Researcher: The target is a universal stress protein from Pseudomonadota, with this sequence: MYKHILVPVDGSDLSTKSFREGVELAKAIGARVTAVSVVIASHAPRGAGTAMLGKHVLEDAAEEYLKGVAAIAREAGVAVETFYVVGDSPHEEIIAAAKARGCDLICMGSHGRSLLAGLFLGNEAASVITGCRIPVLIIR

The starting nanobody, numbered sequentially along its chain, is: QVQLVETGGGLVQPGGSLRLSCTASGFTLSKYATTWYRQAPGKQRELVAVIKPLGGRTNYTDSVRGRFTISRDNTKNMVYLQMNSLKPEDTAVYYCNVVGFDSWGQGTQVTVSS

The predicted pose of the binder on its target:
């Protein structure tokens, strides 16, 4: 039986759906949930002053998403912790977070949000599946 | 295995200074927000300072603002707490923690007394 579910979130509707489904599963089996958001610094707007302000905007957005999903879990009576991590490779950061926290299930959407409607966001789920042996529940 | 080790505590007179260090192994500190907490005997653990990964934004609890400085050395995978103008009420065990890890070190004792 799973005890600790990691749910990657990026502010998209699919990631919120995946979080809600992870919470429903956690409630049913008595597990706890951790939400993680991966912040990619290179996605910040460019320019000396603009680049620094853009990085702060990314952090603030991640914190806001995480507060929102934490409220969902608390309303459901499910133990929740949230954090964000800065990295260039979301799948690598997701796997590392799951291992570091002893998560035994990863619950994630089949794709994430696009910075520029990117065509490769579905590859993060595939990379998580192939990059570790932790079971993965895909929400479509 | 993720480990956080706090060092640099000690006995110091009021008005003195100490520099605490937090060393991480098994992960890269600079990717996460890092927080110093402290716990005095008989009291709850309280937040002291935080440093955020992007841009190095910092924040402090009011009782230490202007006296304590949190900083980071990414090349050494370390976070520091520079404590100046120490007062007896700063006496506590100090802990560093990374938001997102459910792991605490042993802490380092800071004692401020005459």
């Amino acid at each position: 039986m799973y005890k600790h579910i990691l749910v990657p979130v990026d502010g998209s509707d699919l990631s919120t759906k995946s979080f809600r489904e992870g919470v429903e599963l956690a409630k049913a089996i008595g597990a706890r949930v951790t939400a993680v958001s991966v912040v990619i610094a290179s996605h910040a707007p460019r320019g000396a002053g603009t680049a620094m302000l853009g990085k702060h905007v990314l952090e603030d957005a991640a914190e806001e998403y995480l507060k929102g999903v934490a409220a969902i879990a608390r309303e459901a009576g499910v133990a929740v912790e949230t954090f964000y991590v800065v990295g260039d490779s979301p799948h690598e950061e997701i796997i590392a977070a799951a291992k570091a926290r002893g998560c035994d299930l990863i619950c994630m959407g089949s794709h994430g949000r696009s910075l520029l409607a990117g065509l490769f966001l579905g590859n993060e789920a595939a990379s998580v599946i192939t990059g570790c042996r932790i079971p993965v529940l895909i929400i479509r | 295995q993720v480990q956080l080790v706090e060092t640099g505590g000690g006995l110091v007179q009021p008005g003195g200074s100490l520099r605490l260090s937090c060393t991480a192994s098994g992960f890269t500190l600079s990717k996460y927000a890092t927080t110093w907490y402290r716990q005095a005997p008989g009291k709850q653990r309280e937040l002291v300072a935080v440093i955020k990964p992007l841009g190095g934004r910092t924040n402090y609890t009011d009782s230490v603002r202007g006296r304590f400085t949190i900083s980071r050395d990414n090349t050494k995978n370390m976070v520091y707490l520079q404590m100046n103008s120490l007062k007896p009420e700063d006496t506590a065990v100090y802990y560093c923690n990374v938001v997102g890890f459910d792991s605490w070190g042993q802490g380092t004792q800071v004692t401020v007394s005459s």

Modeller: All the structures and binding effects here are computed, and they reflect how a prediction judges the interface, with nothing measured.

Researcher: Does G26M weaken or strengthen the nanobody's association with the target?

Modeller: It is predicted to strengthen it greatly. The starting design has no reliable placement on the target, whereas this candidate does, with Met26 in CDR1 grazing the target's Lys99 and Ala100. Such light contact hardly explains the gain, though replacing a flexible glycine may steady the loop. This becomes the best design so far.

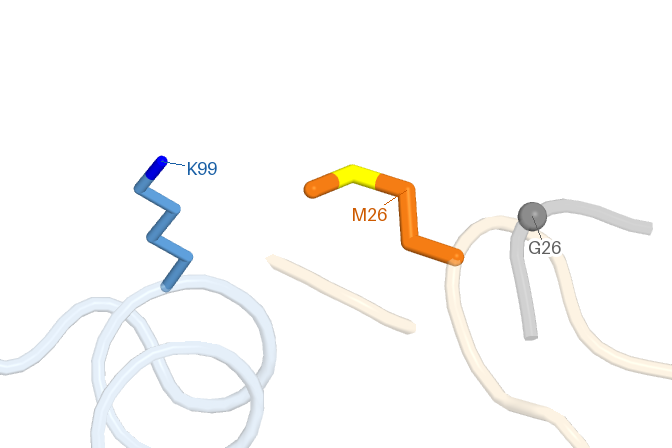
G26M near target Lys99, with the old side chain gray, the new one orange and target residues blue. The close-ups each come from a single predicted structure, whose polar contacts are dashed; the text goes by what most predictions agree on, which may be fewer bonds.

Researcher: If Y32T/G100L were adopted, would it be worth keeping?

Modeller: No, predicted binding declines sharply, and the candidate has no dependable pose. The binder's Tyr32, in CDR1, rests against Phe83 and Val85 on a target strand, while its Gly100, in CDR3, skims the target's Glu81 and Thr82. Losing the ring or crowding the loop could each be responsible.

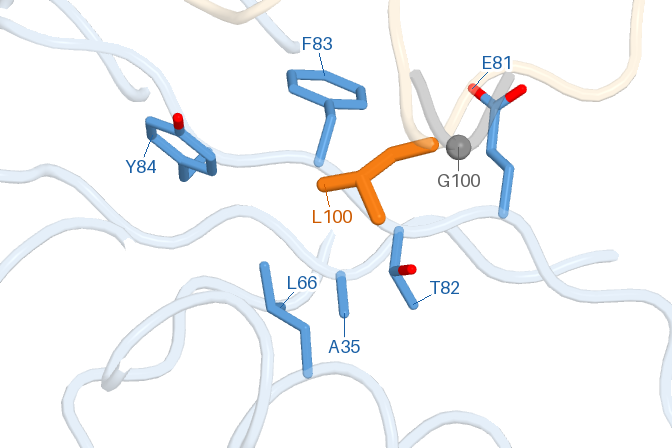
G100L, with the variant laid onto the earlier pose, beside target Glu81, Thr82, Phe83 and Tyr84.

Researcher: Does K31L/P53R strengthen or weaken the complex?

Modeller: It weakens the modelled complex severely, leaving the placement uncertain. The binder's Lys31, in CDR1, lies against the target's Val85, forms a salt bridge with Glu93 and makes a backbone-to-backbone hydrogen bond with Val86. Its Pro53, in CDR2, nestles against the target's Tyr84 and Val86. Leucine cannot make that salt bridge, and arginine brings charge to a largely nonpolar patch, but their effects cannot be separated.

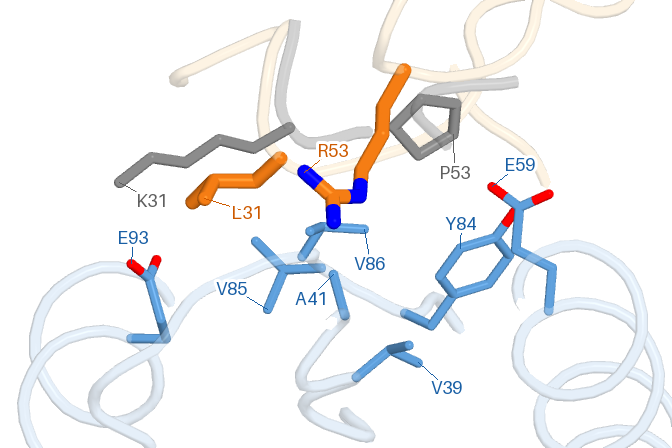
K31L/P53R, with the variant laid onto the earlier pose, near target Tyr84, Val85, Val86 and Glu93.

Researcher: Is A33T harmful or helpful?

Modeller: Harmful, according to the prediction. Ala33 in CDR1 sits against the target's Tyr84, which threonine only brushes. The binder gains contacts with the target's Ala41, Ala100 and Arg101, but loses the hydrogen bonds from its Asp102 backbone to Glu81 and from its Ser103 to Arg101. The branched side chain may fit less well and shift the binder.

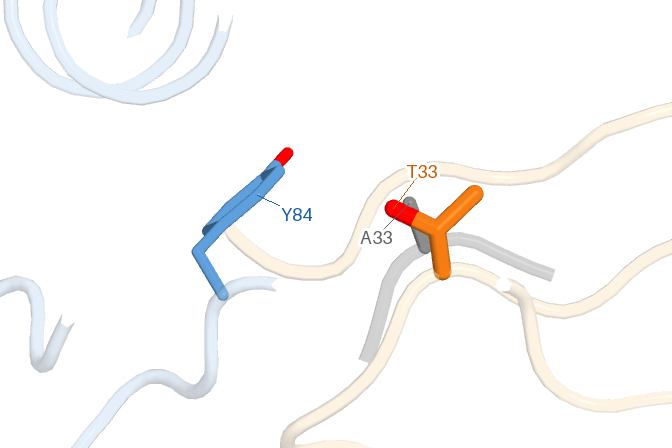
A33T beside target Tyr84.

Researcher: Say we put L54E into the binder. Gain, loss or no real change?

Modeller: A large predicted loss, with no convincing pose. Leu54 in CDR2 fits between the target's helical Lys55 and Glu59 and the strand residue Val86, and its backbone hydrogen-bonds to Glu59. Glutamate probably fails because it puts a charge where leucine supplies hydrophobic packing.

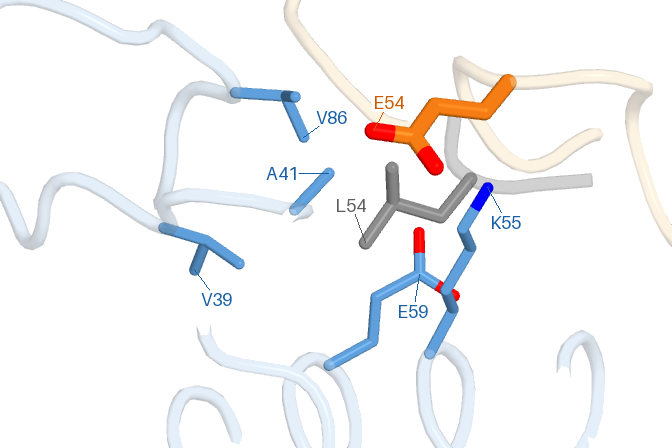
L54E, with the variant laid onto the earlier pose, near target Lys55, Glu59 and Val86.

Researcher: Is it true that P53L would impair recognition of the target?

Modeller: True, predicted recognition is badly impaired, and the binder finds no clear position. Leucine is nonpolar too, so that property alone seems insufficient against the target's Tyr84 and Val86. Proline's compact ring and constrained backbone may give CDR2 the shape it needs.

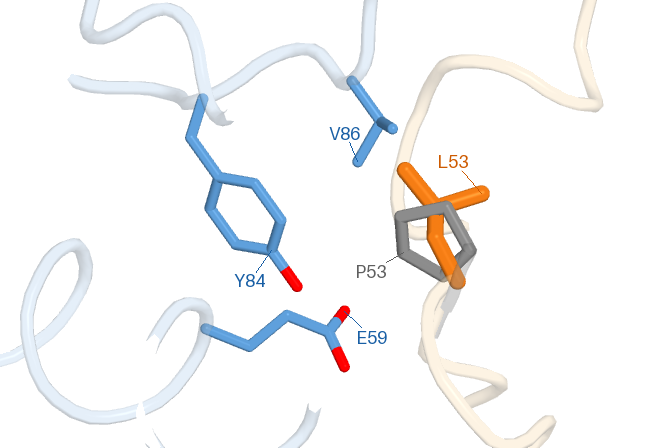
P53L near target Glu59, Tyr84 and Val86.

Researcher: Does F27Y weaken or strengthen the association?

Modeller: It strengthens it in the prediction. Phe27 in CDR1 leans on the target's helical Ala100. Tyrosine preserves that contact and adds hydrogen bonds to the Ala100 backbone and to the target's Arg101. The hydroxyl apparently finds polar partners while the ring keeps its job. F27Y joins G26M in the best design so far.

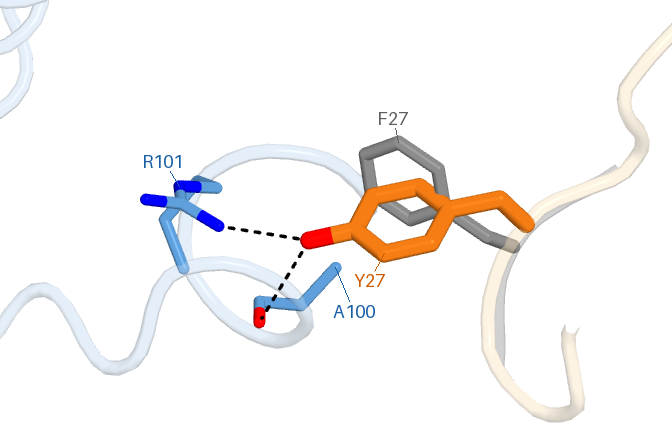
F27Y beside target Ala100 and Arg101.

Researcher: Would G100S/S103F be worth keeping?

Modeller: No, computed binding declines. In CDR3, the faint contact of Gly100 with the target's Glu81 and Thr82 gives way to a serine with no consistent partner. Ser103 lightly meets the target's Glu81 and Arg101, while phenylalanine grazes only Arg101.

The binder's Val99 settles against the target's Phe83 and Arg101, but its Phe101 loses both, and its Tyr27 loses the bond to the Ala100 backbone. Either mutation could be behind this apparently poor trade.

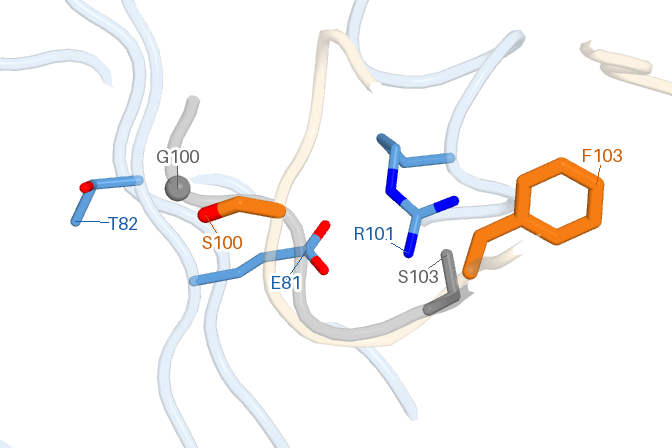
G100S/S103F near target Glu81, Thr82 and Arg101.

Researcher: Does G100L on its own strengthen or weaken the complex?

Modeller: It is expected to weaken it. Where glycine only skims the target, leucine presses against its Phe83, Ala97 and Ala100. The binder's Val99 also gains packing with Phe83 and a backbone hydrogen bond to Arg101, and its Asp102 forms a salt bridge with the target's Arg32.

However, the binder's Met26 leaves the target's Ala100, and its Tyr27 loses its hydrogen bonds. The new CDR3 contacts seem to come at the expense of CDR1.

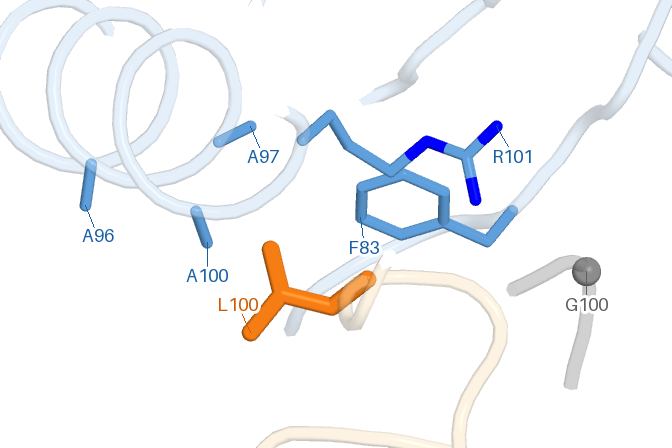
G100L, with the old binder laid onto the new pose, near target Phe83, Ala97, Ala100 and Arg101.

Researcher: Is Y32N/F101L harmful or helpful?

Modeller: Very harmful, by the prediction, with no trustworthy pose remaining. The binder's Tyr32 covers the target's Phe83 and Val85, and its Phe101, in CDR3, lies against the target's Phe83 and Arg101. This candidate removes both aromatic rings around Phe83, a plausible cause, although neither mutation can be blamed individually.

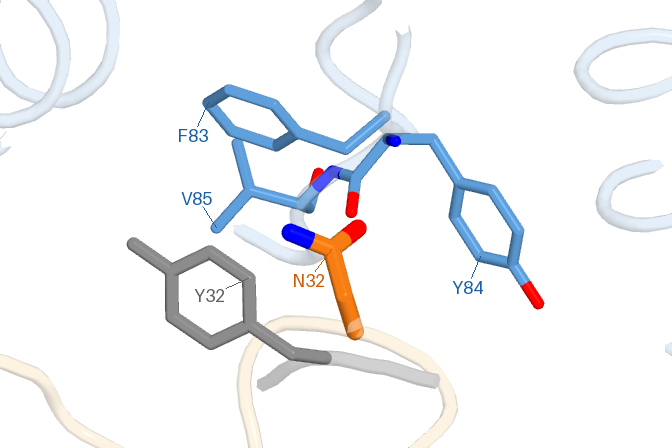
Y32N, with the variant laid onto the earlier pose, near target Phe83, Tyr84 and Val85.

Researcher: Suppose the binder carries G100Y. Gain, loss or no real change?

Modeller: A large computed loss, and the docking becomes uncertain. The binder's Gly100 has little contact with the target's Glu81 and Thr82, yet every candidate replacing it has fared worse. Glycine probably matters for its small size or for the backbone shapes it allows CDR3.

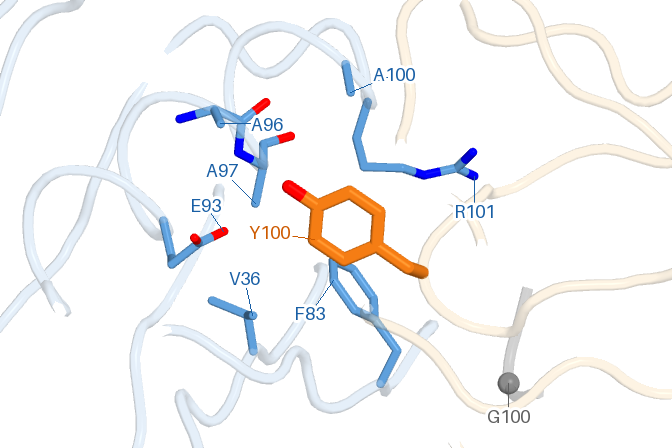
G100Y, with the variant laid onto the earlier pose, near target Phe83, Ala97, Ala100 and Arg101.

Researcher: Would L54R impair recognition?

Modeller: Yes, severely in the prediction, which no longer places the binder reliably. Arginine might seem a good partner for the target's Glu59, but it fares badly just as glutamate does. With both charges disfavored, leucine's nonpolar fit against Val86 and the carbon chains of Lys55 and Glu59 looks like the important feature.

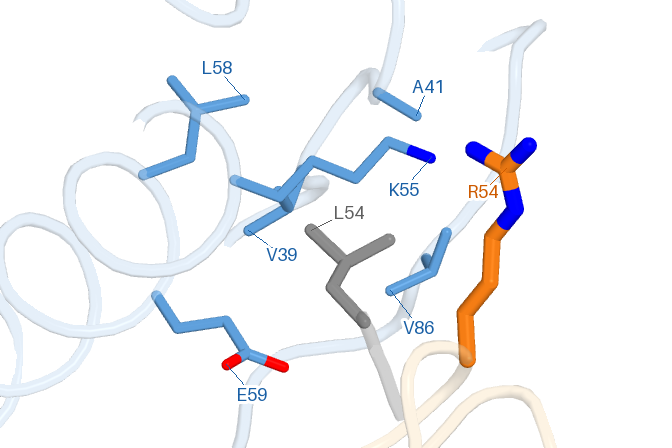
L54R, with the variant laid onto the earlier pose, near target Lys55, Leu58, Glu59 and Val86.

Researcher: Does Y32L weaken or strengthen the association?

Modeller: It weakens the predicted association greatly, leaving no settled pose. This time the binder's Tyr32 is replaced alone, and even a hydrophobic substitute falls short. Together with the threonine and asparagine candidates, that suggests the target's Phe83 and Val85 favor a broad aromatic ring.

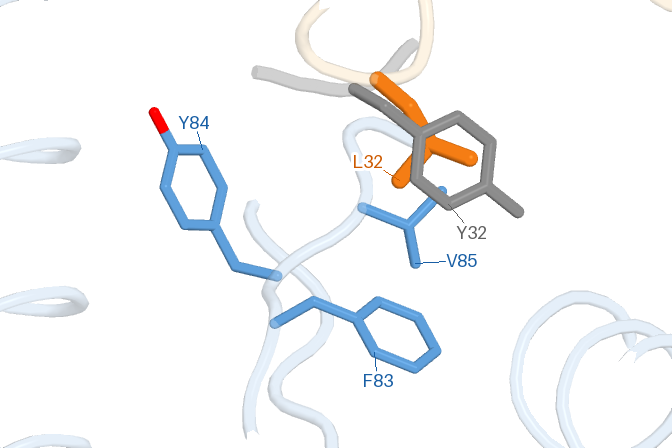
Y32L near target Phe83, Tyr84 and Val85.

Researcher: If R57N were adopted, would it be worth keeping?

Modeller: No, modelled binding declines. Arg57 in CDR2 rests on the target's His56 and forms salt bridges with Glu59 and Asp60 on the same helix. Asparagine keeps the His56 contact, but being short and neutral it loses the bridges, which is the likely cost. Elsewhere, the binder's Pro53 gains contact with Glu59, and its Tyr27 loses the bond to the target's Ala100 backbone.

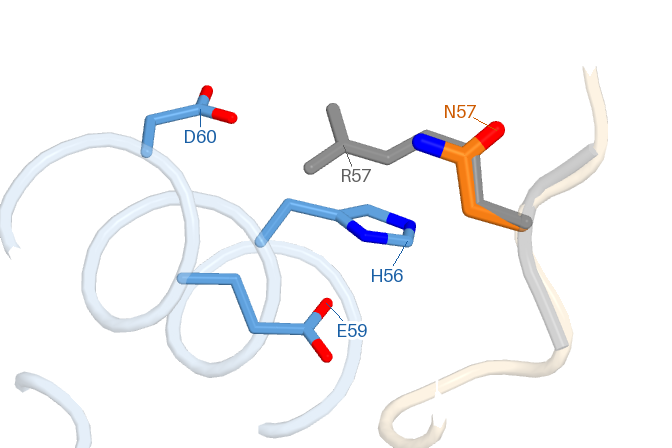
R57N beside target His56, Glu59 and Asp60.

Researcher: Does T34M/V99L strengthen or weaken the complex?

Modeller: It strengthens the predicted complex. Position 34 in CDR1 has no persistent target contact as either threonine or methionine. In CDR3, Leu99 brushes the target's Thr82 and Phe83 just as valine does, and the binder's Met26 loses its packing against the target's Ala100.

The contacts don't explain the gain. Better support for the loops is possible, but neither mutation can be credited alone. Both are carried into the best design so far.

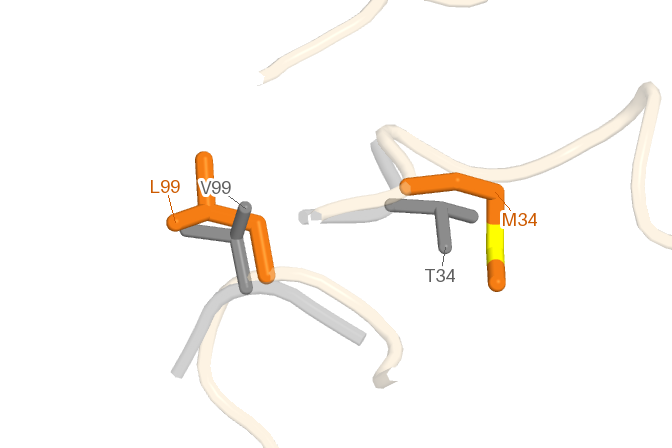
T34M/V99L, with no target residue close enough to be drawn.

Researcher: Is P53Y harmful or helpful?

Modeller: Very harmful, the prediction suggests. Tyrosine keeps proline's contact with the target's Val86 and adds a backbone hydrogen bond to Glu59, but gives up Tyr84. The binder's neighboring Leu54 also loses its hold on the target's Leu58 and Val86. This supports the idea that proline shapes CDR2 so that both residues fit.

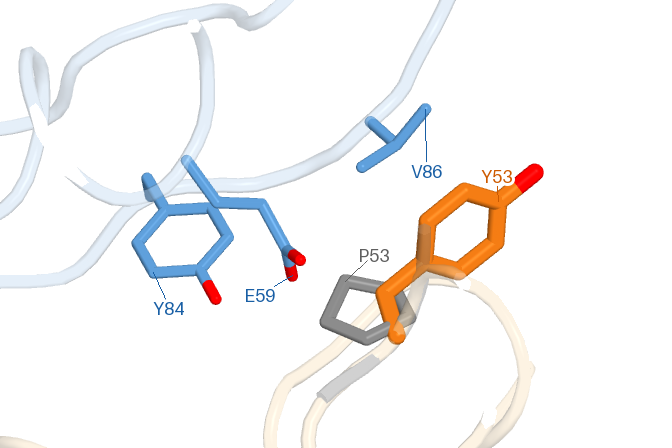
P53Y near target Glu59, Tyr84 and Val86.

Researcher: And with P53S/F101Y, is there a gain, a loss or no real change?

Modeller: A large predicted loss, with no credible pose. Serine removes the proline ring that meets the target's Tyr84 and Val86, while tyrosine adds a hydroxyl to the binder ring that meets the target's Phe83 and Arg101. Given the other proline replacements, P53S could suffice, so the effect of F101Y remains unknown.

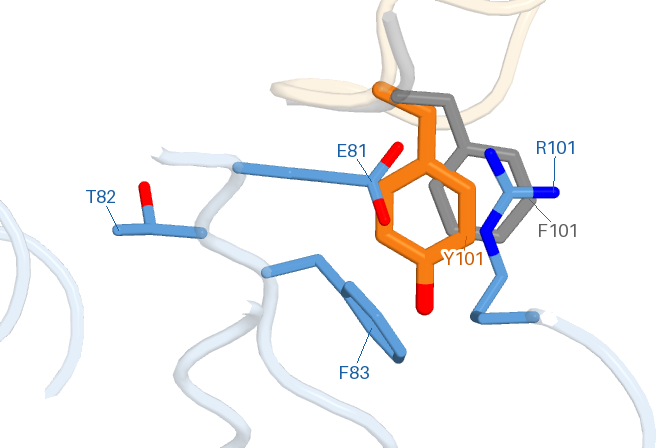
F101Y, with the variant laid onto the earlier pose, near target Glu81, Thr82, Phe83 and Arg101.

Researcher: Which design is best overall?

Modeller: The one carrying G26M/F27Y/T34M/V99L, which has a confidently modelled interface and is predicted to bind far better than the start. Its sequence is: QVQLVETGGGLVQPGGSLRLSCTASMYTLSKYAMTWYRQAPGKQRELVAVIKPLGGRTNYTDSVRGRFTISRDNTKNMVYLQMNSLKPEDTAVYYCNVLGFDSWGQGTQVTVSS

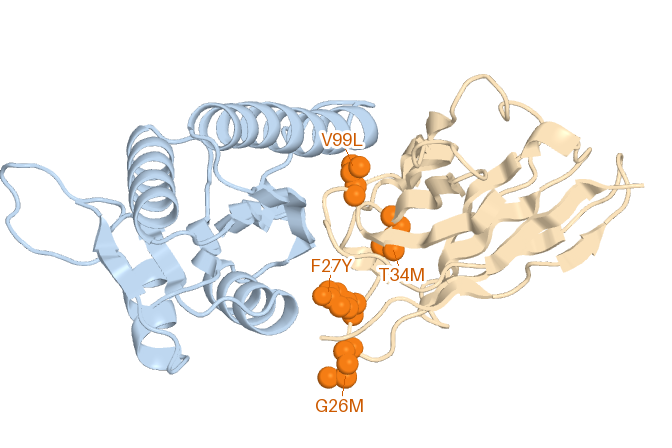
The whole final complex, with the target pale blue, the binder pale orange and side chains that differ from the start as orange spheres.

Researcher: What does this target want from a binder?

Modeller: The predictions favor close coverage of the target strand from Glu81 to Val86. On the binder, that means aromatic Tyr32 and Phe101 around Phe83, small Ala33 and compact Pro53 against Tyr84, and hydrophobic Leu54 between Val86 and the neighboring helix. The backbones of the binder's Lys31 and Asp102 hydrogen-bond to that strand.

Around this center, they favor positive side chains facing the target's acidic residues: Lys31 to Glu93, Lys52 to Glu63, and Arg57 to Glu59 and Asp60. The binder's Tyr27 and Ser103 supply hydrogen bonds to the target's Arg101. Met26 and the Met34/Leu99 pair are also favored, despite little direct contact.

They disfavor charge at binder position 54, losing the ring at 32 or the positive charge at 57, enlarging Ala33, and replacing Pro53 or Gly100. Extra contacts tend not to pay when they displace the ones already holding the loops against the target.